Interviewer: The target is transcriptional regulatory protein pro1, from the Fusarium oxysporum species complex.

Target sequence, possibly a single domain: MQTQMFGASTTFRIAARVFLYSLVPGFNPRQPCHMDLAEKLTTVLQHIPSGPHGFDRNLTWVYLIGGSISVPGSSFRSLFEDRLAQLGDSAKVGNIGRVATLIVEVWSQNDRLSVQSTPYIHWRDVMESKGWDFLFV

Starting minibinder: MSRLAELLNRLANAILEVFKENPDDSYTVAELRKLLEKYDPEATRNIFGPFGAFPELRVSKEDGKEFAEILKEIAEEISQ

The predicted pose of the binder on its target:
Amino acid sequence: MQTQMFGASTTFRIAARVFLYSLVPGFNPRQPCHMDLAEKLTTVLQHIPSGPHGFDRNLTWVYLIGGSISVPGSSFRSLFEDRLAQLGDSAKVGNIGRVATLIVEVWSQNDRLSVQSTPYIHWRDVMESKGWDFLFV
Amino acid sequence: MSRLAELLNRLANAILEVFKENPDDSYTVAELRKLLEKYDPEATRNIFGPFGAFPELRVSKEDGKEFAEILKEIAEEISQ
Repeated sequence: MQTQMFGASTTFRIAARVFLYSLVPGFNPRQPCHMDLAEKLTTVLQHIPSGPHGFDRNLTWVYLIGGSISVPGSSFRSLFEDRLAQLGDSAKVGNIGRVATLIVEVWSQNDRLSVQSTPYIHWRDVMESKGWDFLFV
Repeated sequence: MSRLAELLNRLANAILEVFKENPDDSYTVAELRKLLEKYDPEATRNIFGPFGAFPELRVSKEDGKEFAEILKEIAEEISQ
């Protein structure tokens, strides 16, 4: 079993910043600085091989963090969806499948909010509200 | 706000101490969390806890140093 690495790569540094900023009270993924960071993450990810012979399993944490704060129409959503398509049925199981399931629910809950007064819903909060306690092993 | 910055700095220092005081060059998230809880249980629970969903993710010494740097950078930014 290939164990995922945090990695010293640019994708890890960007994802770590995204995650930590999301803990700051008042976090809003639509702020230009956060959208810029998500775009940079997407650009770097485009250079990492995907598909059956790619590195998607090593990127599960990065996908979760980037996906959790990606807004409708963003390049990150397009990238992630394209990569799931490249994996085909492999994307429906294992850690990638669990991440995809969680991210879709995060998108569903946040996209419905549309009003500016409602706080951003974090992936951890979605897991709690859905009663999802699975691990990404 | 200053409380979050404090926890970020404490976690950064705990990560650096783990890799300084322990023999291995890498740990899984599960192993690292156990070690970090010995050094600073509150900072670990509040900041590092979310990684518990990825228990087999491996964190090298270099990964840990980079994460500690990011923690301190953000702590400084939010302290203003």

Designer: Every structure and every effect on binding here is a computational prediction, not a measurement.

Interviewer: Round one changes the binder's glutamate 56 to phenylalanine and isoleucine 74 to glutamate. The first, in a loop, touches target Val137; the second, on helix 4, meets target Arg17, Leu20 and Tyr21. Good idea or bad idea?

Designer: Bad idea; predicted binding drops, so the start remains the parent sequence. Both keep their neighbours, and binder Glu74 forms a salt bridge with target Arg17. A charge beside target Leu20 may cost more than that bridge returns, though either replacement could be responsible.

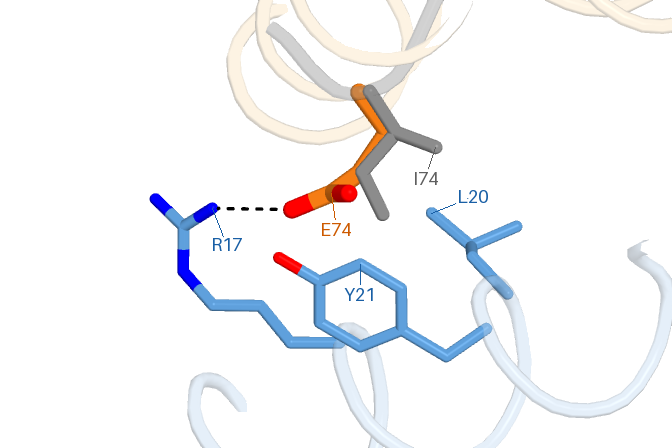
Isoleucine 74 to glutamate, with the old side chain gray, the new one orange, and target Arg17, Leu20 and Tyr21 blue. The close-ups each come from a single predicted structure, whose polar contacts are dashed; the discussion ignores those that don't recur across predictions.

Interviewer: Next, phenylalanine 51 to tyrosine and proline 55 to isoleucine. The phenylalanine, on helix 3, sits against target Phe6, Phe19 and Trp61, the loop proline against Leu135 and Val137. Where does this land relative to the parent sequence?

Designer: On par in the prediction, and it isn't kept. The binder shifts: its Tyr51 meets target Trp123, Arg124 and Met127, and its Ile55 retains only target Val137. New contacts may offset lost ones.

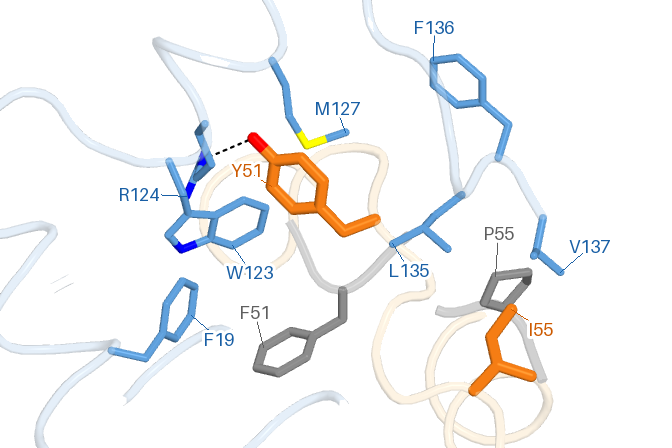
Phenylalanine 51 to tyrosine and proline 55 to isoleucine, with target Phe19, Trp123, Arg124, Met127 and Val137.

Interviewer: Binder Glu73, on helix 4, forms a salt bridge with target Arg17. Would you expect weaker binding from glutamate 73 to leucine?

Designer: Yes, weaker binding is expected. Leucine finds no lasting partner, so the lost charge pair is the likely cause.

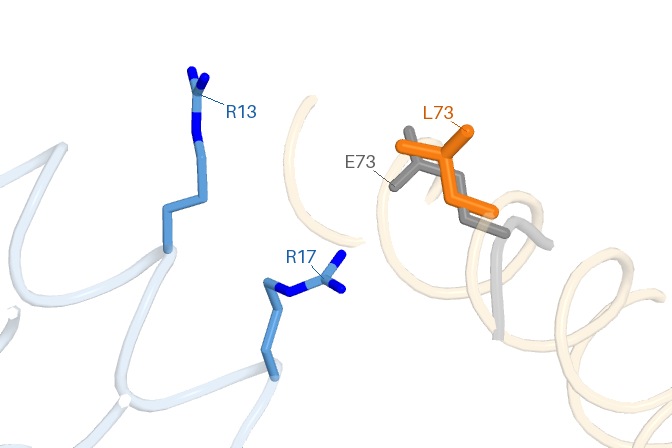
Glutamate 73 to leucine, with target Arg13 and Arg17.

Interviewer: Back beside target Arg17, Leu20 and Tyr21: is isoleucine 74 to aspartate a good idea?

Designer: A bad one; predicted binding falls sharply. The binder can't be placed reliably, so its contacts are unknown. As with glutamate, a charge probably suits this greasy patch poorly.

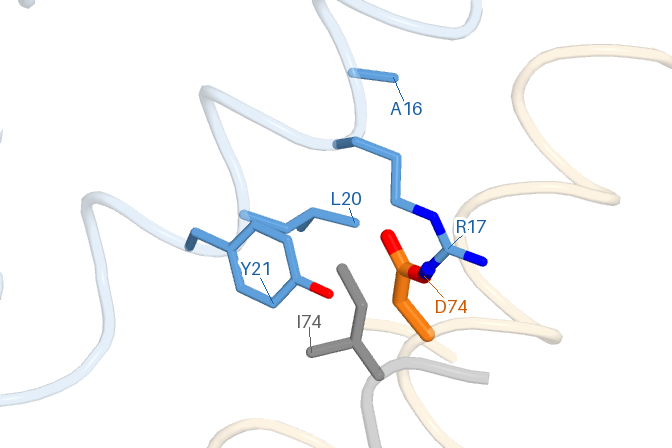
Isoleucine 74 to aspartate, with target Ala16, Arg17, Leu20 and Tyr21.

Interviewer: Binder Pro50, on helix 3, rests on target Phe19 and Trp123. Where does proline 50 to tryptophan land?

Designer: Level with the parent sequence, as modelled, so it isn't adopted. The larger ring also reaches target Leu23, His122 and Arg124. The contacts don't explain why that brings no gain.

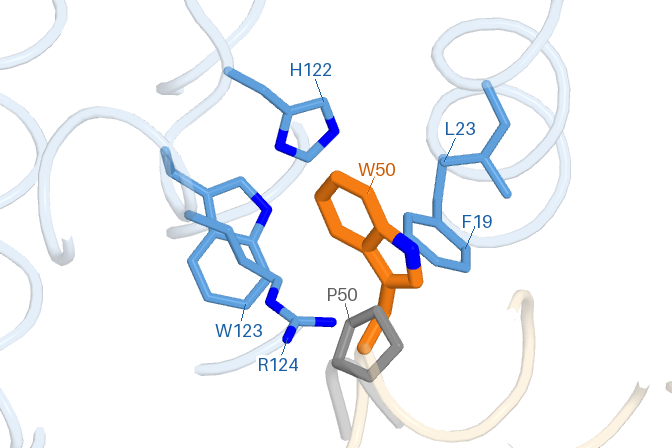
Proline 50 to tryptophan, with target Phe19, Leu23, His122, Trp123 and Arg124.

Interviewer: Binder Ile70, on helix 4, touches target Arg13. Should isoleucine 70 to methionine weaken binding?

Designer: No, better binding is predicted, and this becomes the parent sequence. Methionine lies along target Arg13, Ala16, Arg17 and Leu20. Its longer, flexible chain probably fills space that branched isoleucine can't reach.

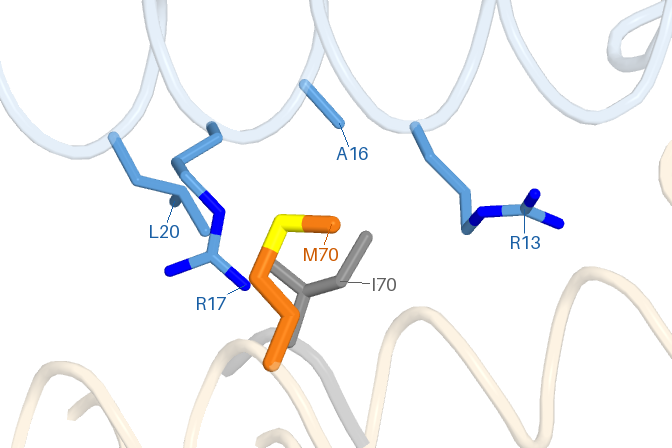
Isoleucine 70 to methionine, with target Arg13, Ala16, Arg17 and Leu20.

Interviewer: Now glutamate 56 to lysine with phenylalanine 67 to tyrosine. The glutamate grazes target Gln4 and Val137; the ring, on helix 4, covers target Ala16 and Leu20. Good or bad?

Designer: Bad; computed binding drops. Lysine has no stable contact, and tyrosine meets target Phe6 instead. Its hydroxyl may be unwelcome on the nonpolar patch, but the charge reversal could also matter.

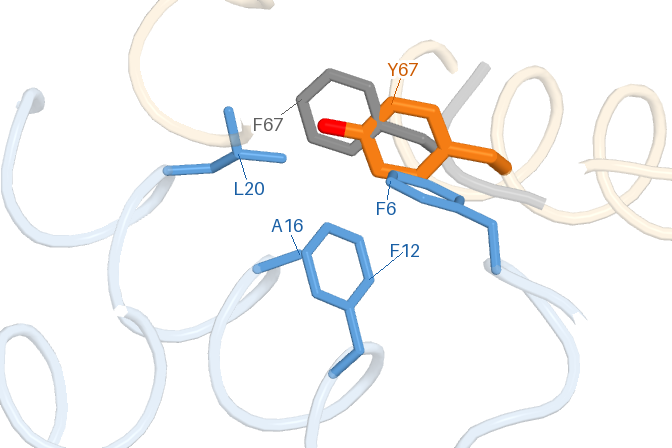
Phenylalanine 67 to tyrosine, with target Phe6, Phe12, Ala16 and Leu20.

Interviewer: Take that same glutamate 56 to aspartate, plus leucine 57 to methionine. This loop leucine contacts target Gln4, Met5, Phe6 and Trp61. Above or below the parent sequence?

Designer: Above it, by prediction, and both replacements carry forward. Aspartate brushes target Val137, methionine leans on target Trp61, and binder Ala53 gains target Trp123. The loop may settle better, though neither replacement can be credited alone.

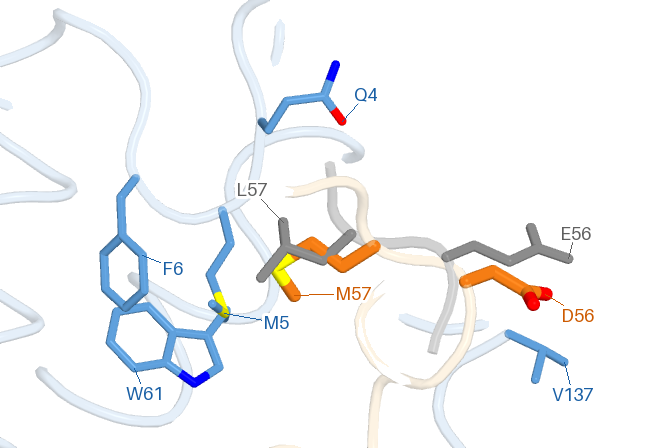
Leucine 57 to methionine and glutamate 56 to aspartate, with target Gln4, Met5, Phe6, Trp61 and Val137.

Interviewer: Binder Glu77, on helix 4, hydrogen-bonds to target Tyr21. Would you anticipate a loss from glutamate 77 to methionine?

Designer: Yes, much weaker binding is predicted. Methionine still touches that tyrosine, but the hydrogen bond goes and the binder moves, suggesting the glutamate helps position it.

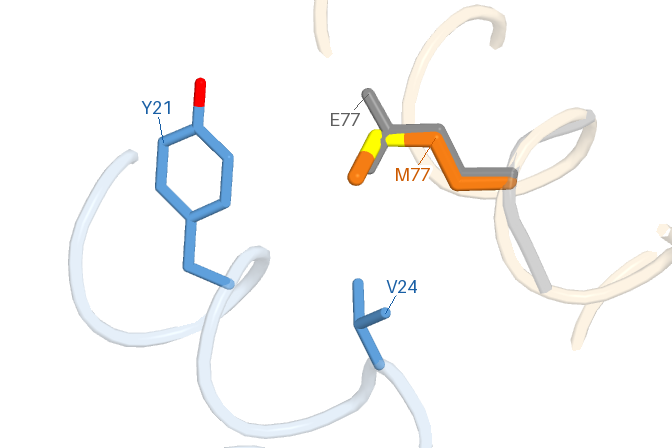
Glutamate 77 to methionine, with target Tyr21 and Val24 and the old binder overlaid on the new pose.

Interviewer: Are alanine 53 to phenylalanine and leucine 71 to tryptophan a good idea? The alanine, on helix 3, touches target Trp123 and shares a backbone hydrogen bond with Phe136. The leucine, on helix 4, meets target Leu20.

Designer: No; modelled binding drops steeply. Phenylalanine goes to target Trp61, losing the backbone bond, and tryptophan only skims target Leu20. One or both sites probably lack room.

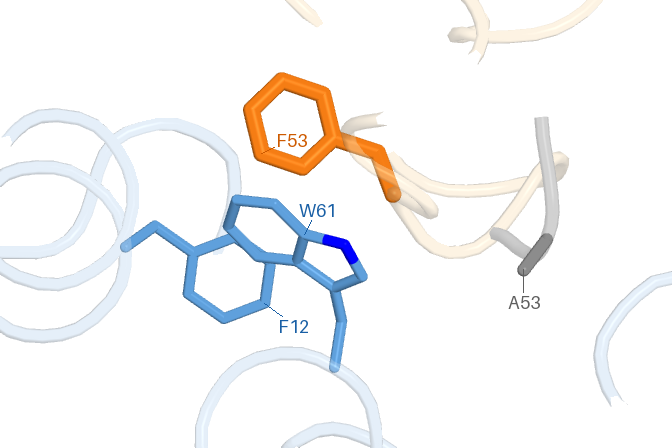
Alanine 53 to phenylalanine, with target Phe12 and Trp61 and the old binder overlaid on the new pose.

Interviewer: Binder Ile47, on helix 3, touches target Leu23; binder Asp63, on helix 4, touches target Phe6 and Gly7. Where does isoleucine 47 to phenylalanine with aspartate 63 to leucine land?

Designer: Far below the parent sequence in predicted binding. Phenylalanine keeps target Leu23, but leucine meets target Phe12 and the binder slides, pulling its Phe51 and Phe67 off target Phe6. Disrupting that aromatic cluster may explain it.

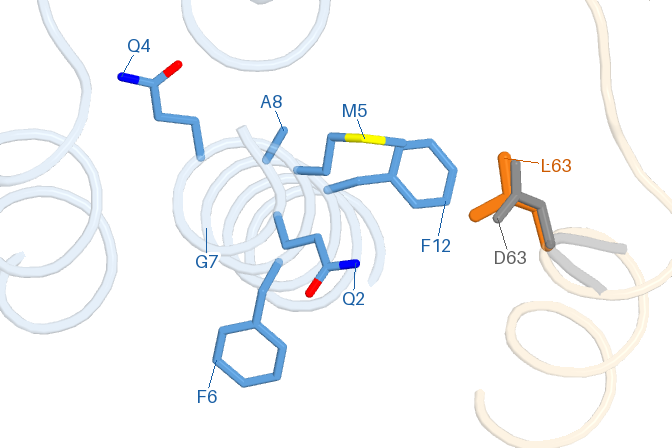
Aspartate 63 to leucine, with target Phe6, Gly7, Ala8 and Phe12.

Interviewer: Would aspartate 63 to lysine with methionine 70 to isoleucine bind less well? They currently meet target Phe6 and Gly7, and the target's Arg13-to-Leu20 face, respectively.

Designer: Yes, weaker binding is expected. The binder repositions, lysine meets target Phe12, and isoleucine misses target Arg17 and Leu20. Undoing the earlier gain probably contributes.

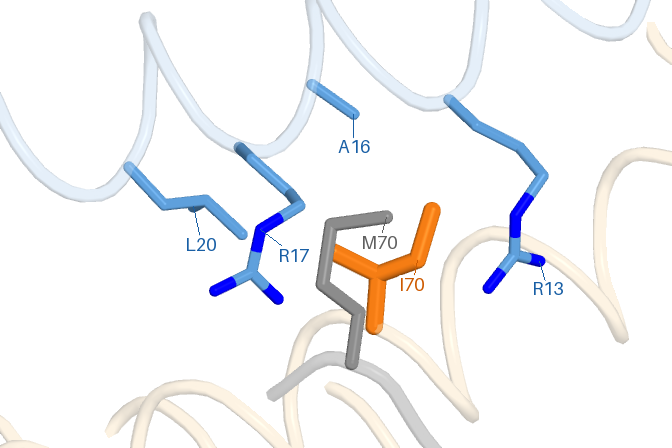
Methionine 70 to isoleucine, with target Arg13, Ala16, Arg17 and Leu20.

Interviewer: Proline 50 to leucine and arginine 58 to histidine: good or bad? The proline touches target Phe19, Trp123 and Arg124, bonding to the last through its backbone. The arginine, on a strand, grazes target Gln4 and Met5.

Designer: Bad; predicted affinity falls. Leucine meets target Phe19 and Trp61, and histidine meets target Thr3. Leaving target Trp123 and Arg124 may be part of the cost.

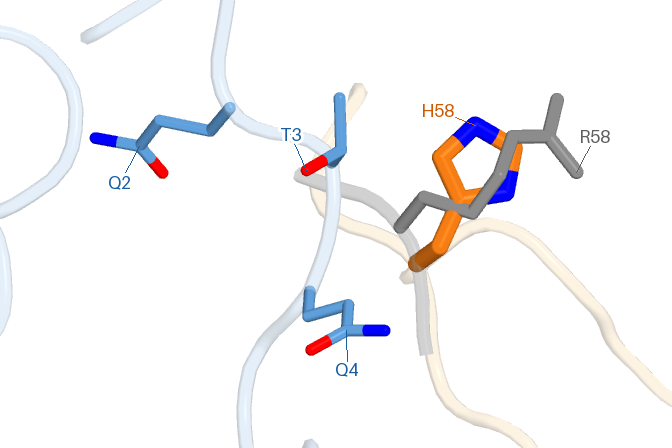
Arginine 58 to histidine, with target Gln2, Thr3 and Gln4.

Interviewer: This round takes that same arginine 58 to lysine, and phenylalanine 54 to glutamate. The loop phenylalanine nestles among target Thr60, Trp61, Leu64 and Phe136. Where does it land?

Designer: Below the parent sequence, as computed. Glutamate hydrogen-bonds to the backbone of target Thr60 and Trp61 but leaves Leu64 and Phe136, while lysine holds nothing steadily. The polar bonds probably can't repay the lost hydrophobic packing.

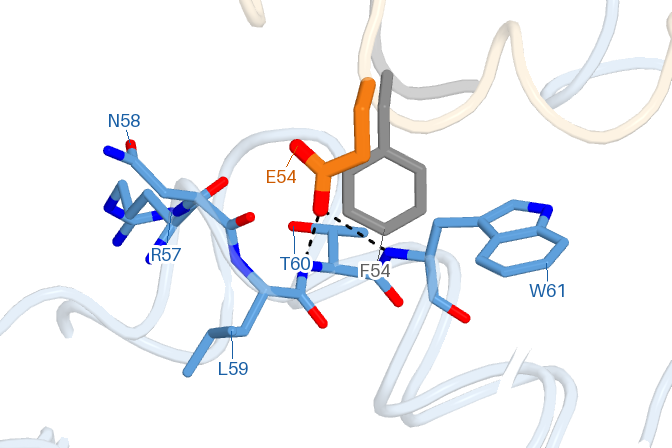
Phenylalanine 54 to glutamate, with target Asn58, Thr60 and Trp61 and the old binder overlaid on the new pose.

Interviewer: Binder Val59, on the strand, sits against target Phe6. Should valine 59 to tyrosine bind less well?

Designer: Yes, that's the prediction. Tyrosine finds no settled contact, and binder Phe51 also loses target Phe6. The ring is probably too large here.

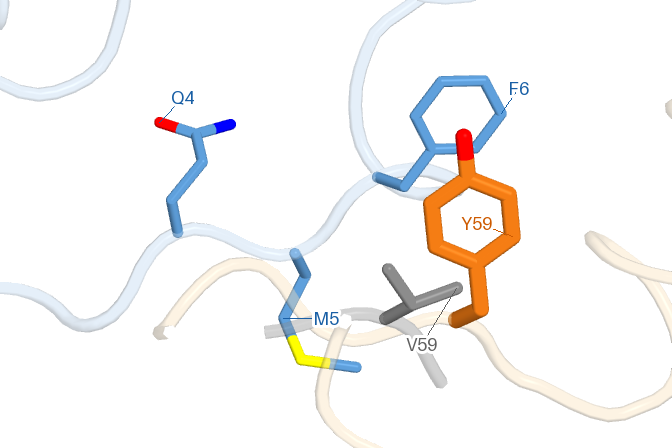
Valine 59 to tyrosine, with target Gln4, Met5 and Phe6.

Interviewer: Binder Leu4, on helix 1, touches target Val24, and binder Ile74 touches target Leu20 and Tyr21. Leucine 4 to glutamine with isoleucine 74 to valine: good idea?

Designer: Good idea; predicted affinity rises, and both join the parent sequence. Glutamine hydrogen-bonds to the backbone of target Leu23 and touches Val24 and Pro25. Valine keeps the same neighbours, and binder Glu77 gains a salt bridge with target Arg17. The added polar bonds plausibly help, though the replacements' shares can't be separated.

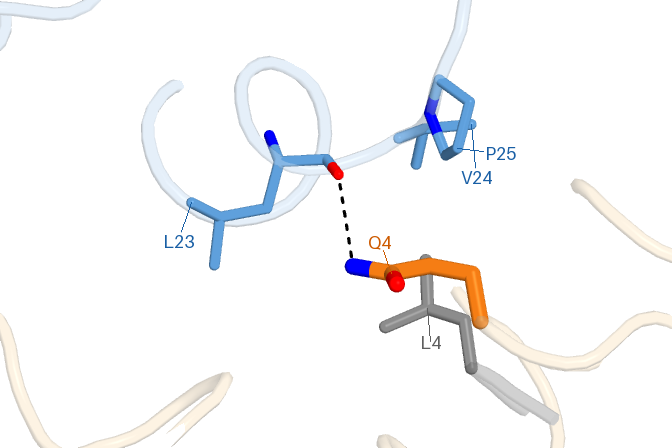
Leucine 4 to glutamine, with target Leu23, Val24 and Pro25.

Interviewer: How does alanine 53 to methionine with isoleucine 78 to leucine compare? The alanine lies against target Trp123 and Phe136; the isoleucine, on helix 4, against target Val24.

Designer: It's predicted far below the parent sequence. Methionine keeps the backbone bond and adds target Met127, leucine keeps target Val24, and binder Gln4 loses that valine. These small changes don't explain so large a drop.

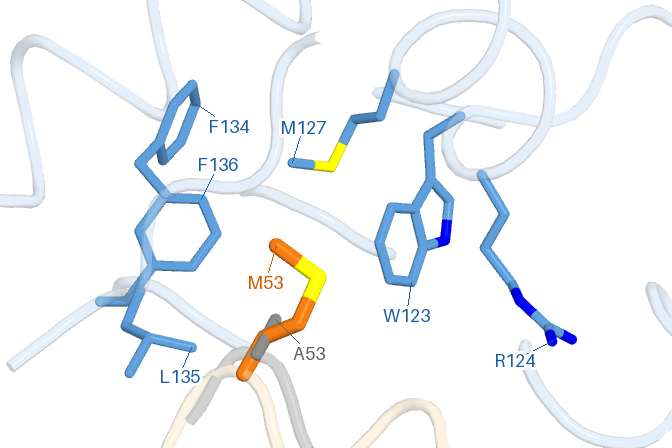
Alanine 53 to methionine, with target Trp123, Met127 and Phe136.

Interviewer: Would you expect a loss from isoleucine 47 to arginine with arginine 58 to lysine? The isoleucine meets target Leu23; the arginine now pairs backbones with target Gln4 and Phe6.

Designer: Yes, much weaker binding is expected. The new arginine hardly reaches target Leu23, binder Gln4 loses its hydrogen bond, and lysine pairs with target Thr3 and Met5 instead. Lost packing and slipped strand pairing could both contribute.

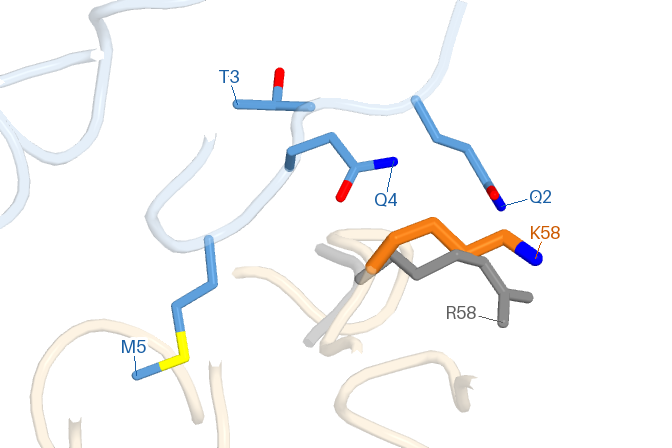
Arginine 58 to lysine, with target Gln2, Thr3, Gln4 and Met5.

Interviewer: Binder Met57 touches target Gln4, Phe6 and Trp61; binder Phe67 touches target Phe6, Ala16 and Leu20. Methionine 57 to isoleucine with phenylalanine 67 to leucine: good or bad?

Designer: Neither, really. Predicted binding holds steady, and the parent sequence stays. The binder moves, both new side chains meet target Phe12, and fresh hydrogen bonds to target Arg124 may balance the losses.

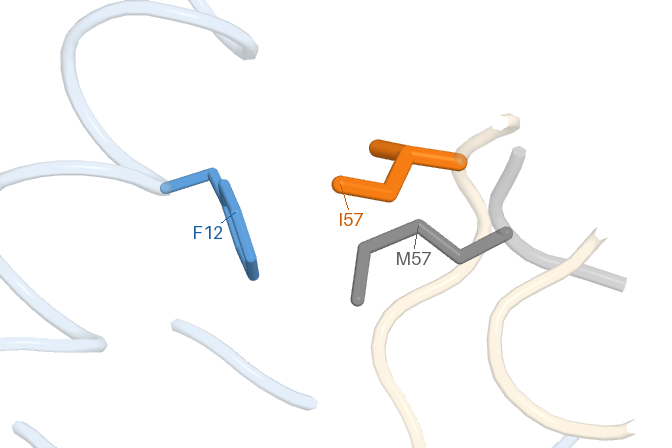
Methionine 57 to isoleucine, with target Phe12 and the old binder overlaid on the new pose.

Interviewer: Which design comes out best?

Designer: The one combining leucine 4 to glutamine, glutamate 56 to aspartate, leucine 57 to methionine, isoleucine 70 to methionine and isoleucine 74 to valine. It is predicted to bind far better than the start, with a confidently modelled interface.

Final sequence: MSRQAELLNRLANAILEVFKENPDDSYTVAELRKLLEKYDPEATRNIFGPFGAFPDMRVSKEDGKEFAEMLKEVAEEISQ

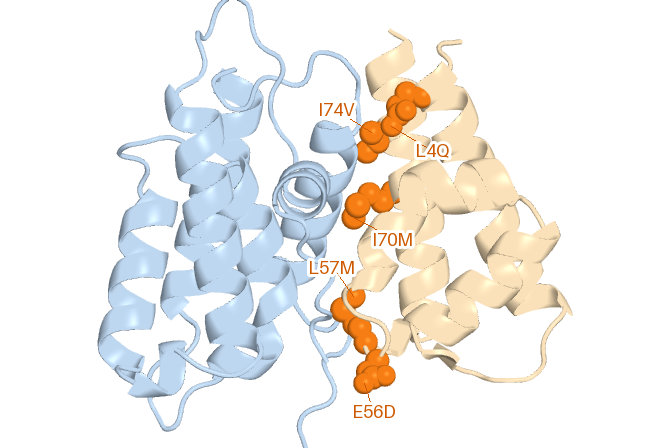
The final complex, with the target pale blue, the binder pale orange and side chains that differ from the start as orange spheres.

Interviewer: So what does this target want from a binder?

Designer: The predictions favor a hydrophobic centre, with binder Phe51, Phe54, Met57, Val59 and Phe67 gathered around target Phe6 and Trp61, and backbone hydrogen bonds from binder Ala53 and Arg58. Near target Leu20, they favor flexible methionine at binder position 70, the only gain isolated to one replacement, and modest aliphatic side chains at 71 and 74.

Around that centre, they favor polar partners: binder Glu66 for target Arg13, binder Glu73 and Glu77 for target Arg17, with the latter also bonding to target Tyr21, and binder Gln4 for the backbone of target Leu23.

In the binder, they argue against an acid at 74, a large ring at 59, and nonpolar replacements at 73 or 77. Bulk at 53 or 71, charge at 47 or 54, and replacing Asp63 also look unfavorable, though that evidence comes only from paired replacements.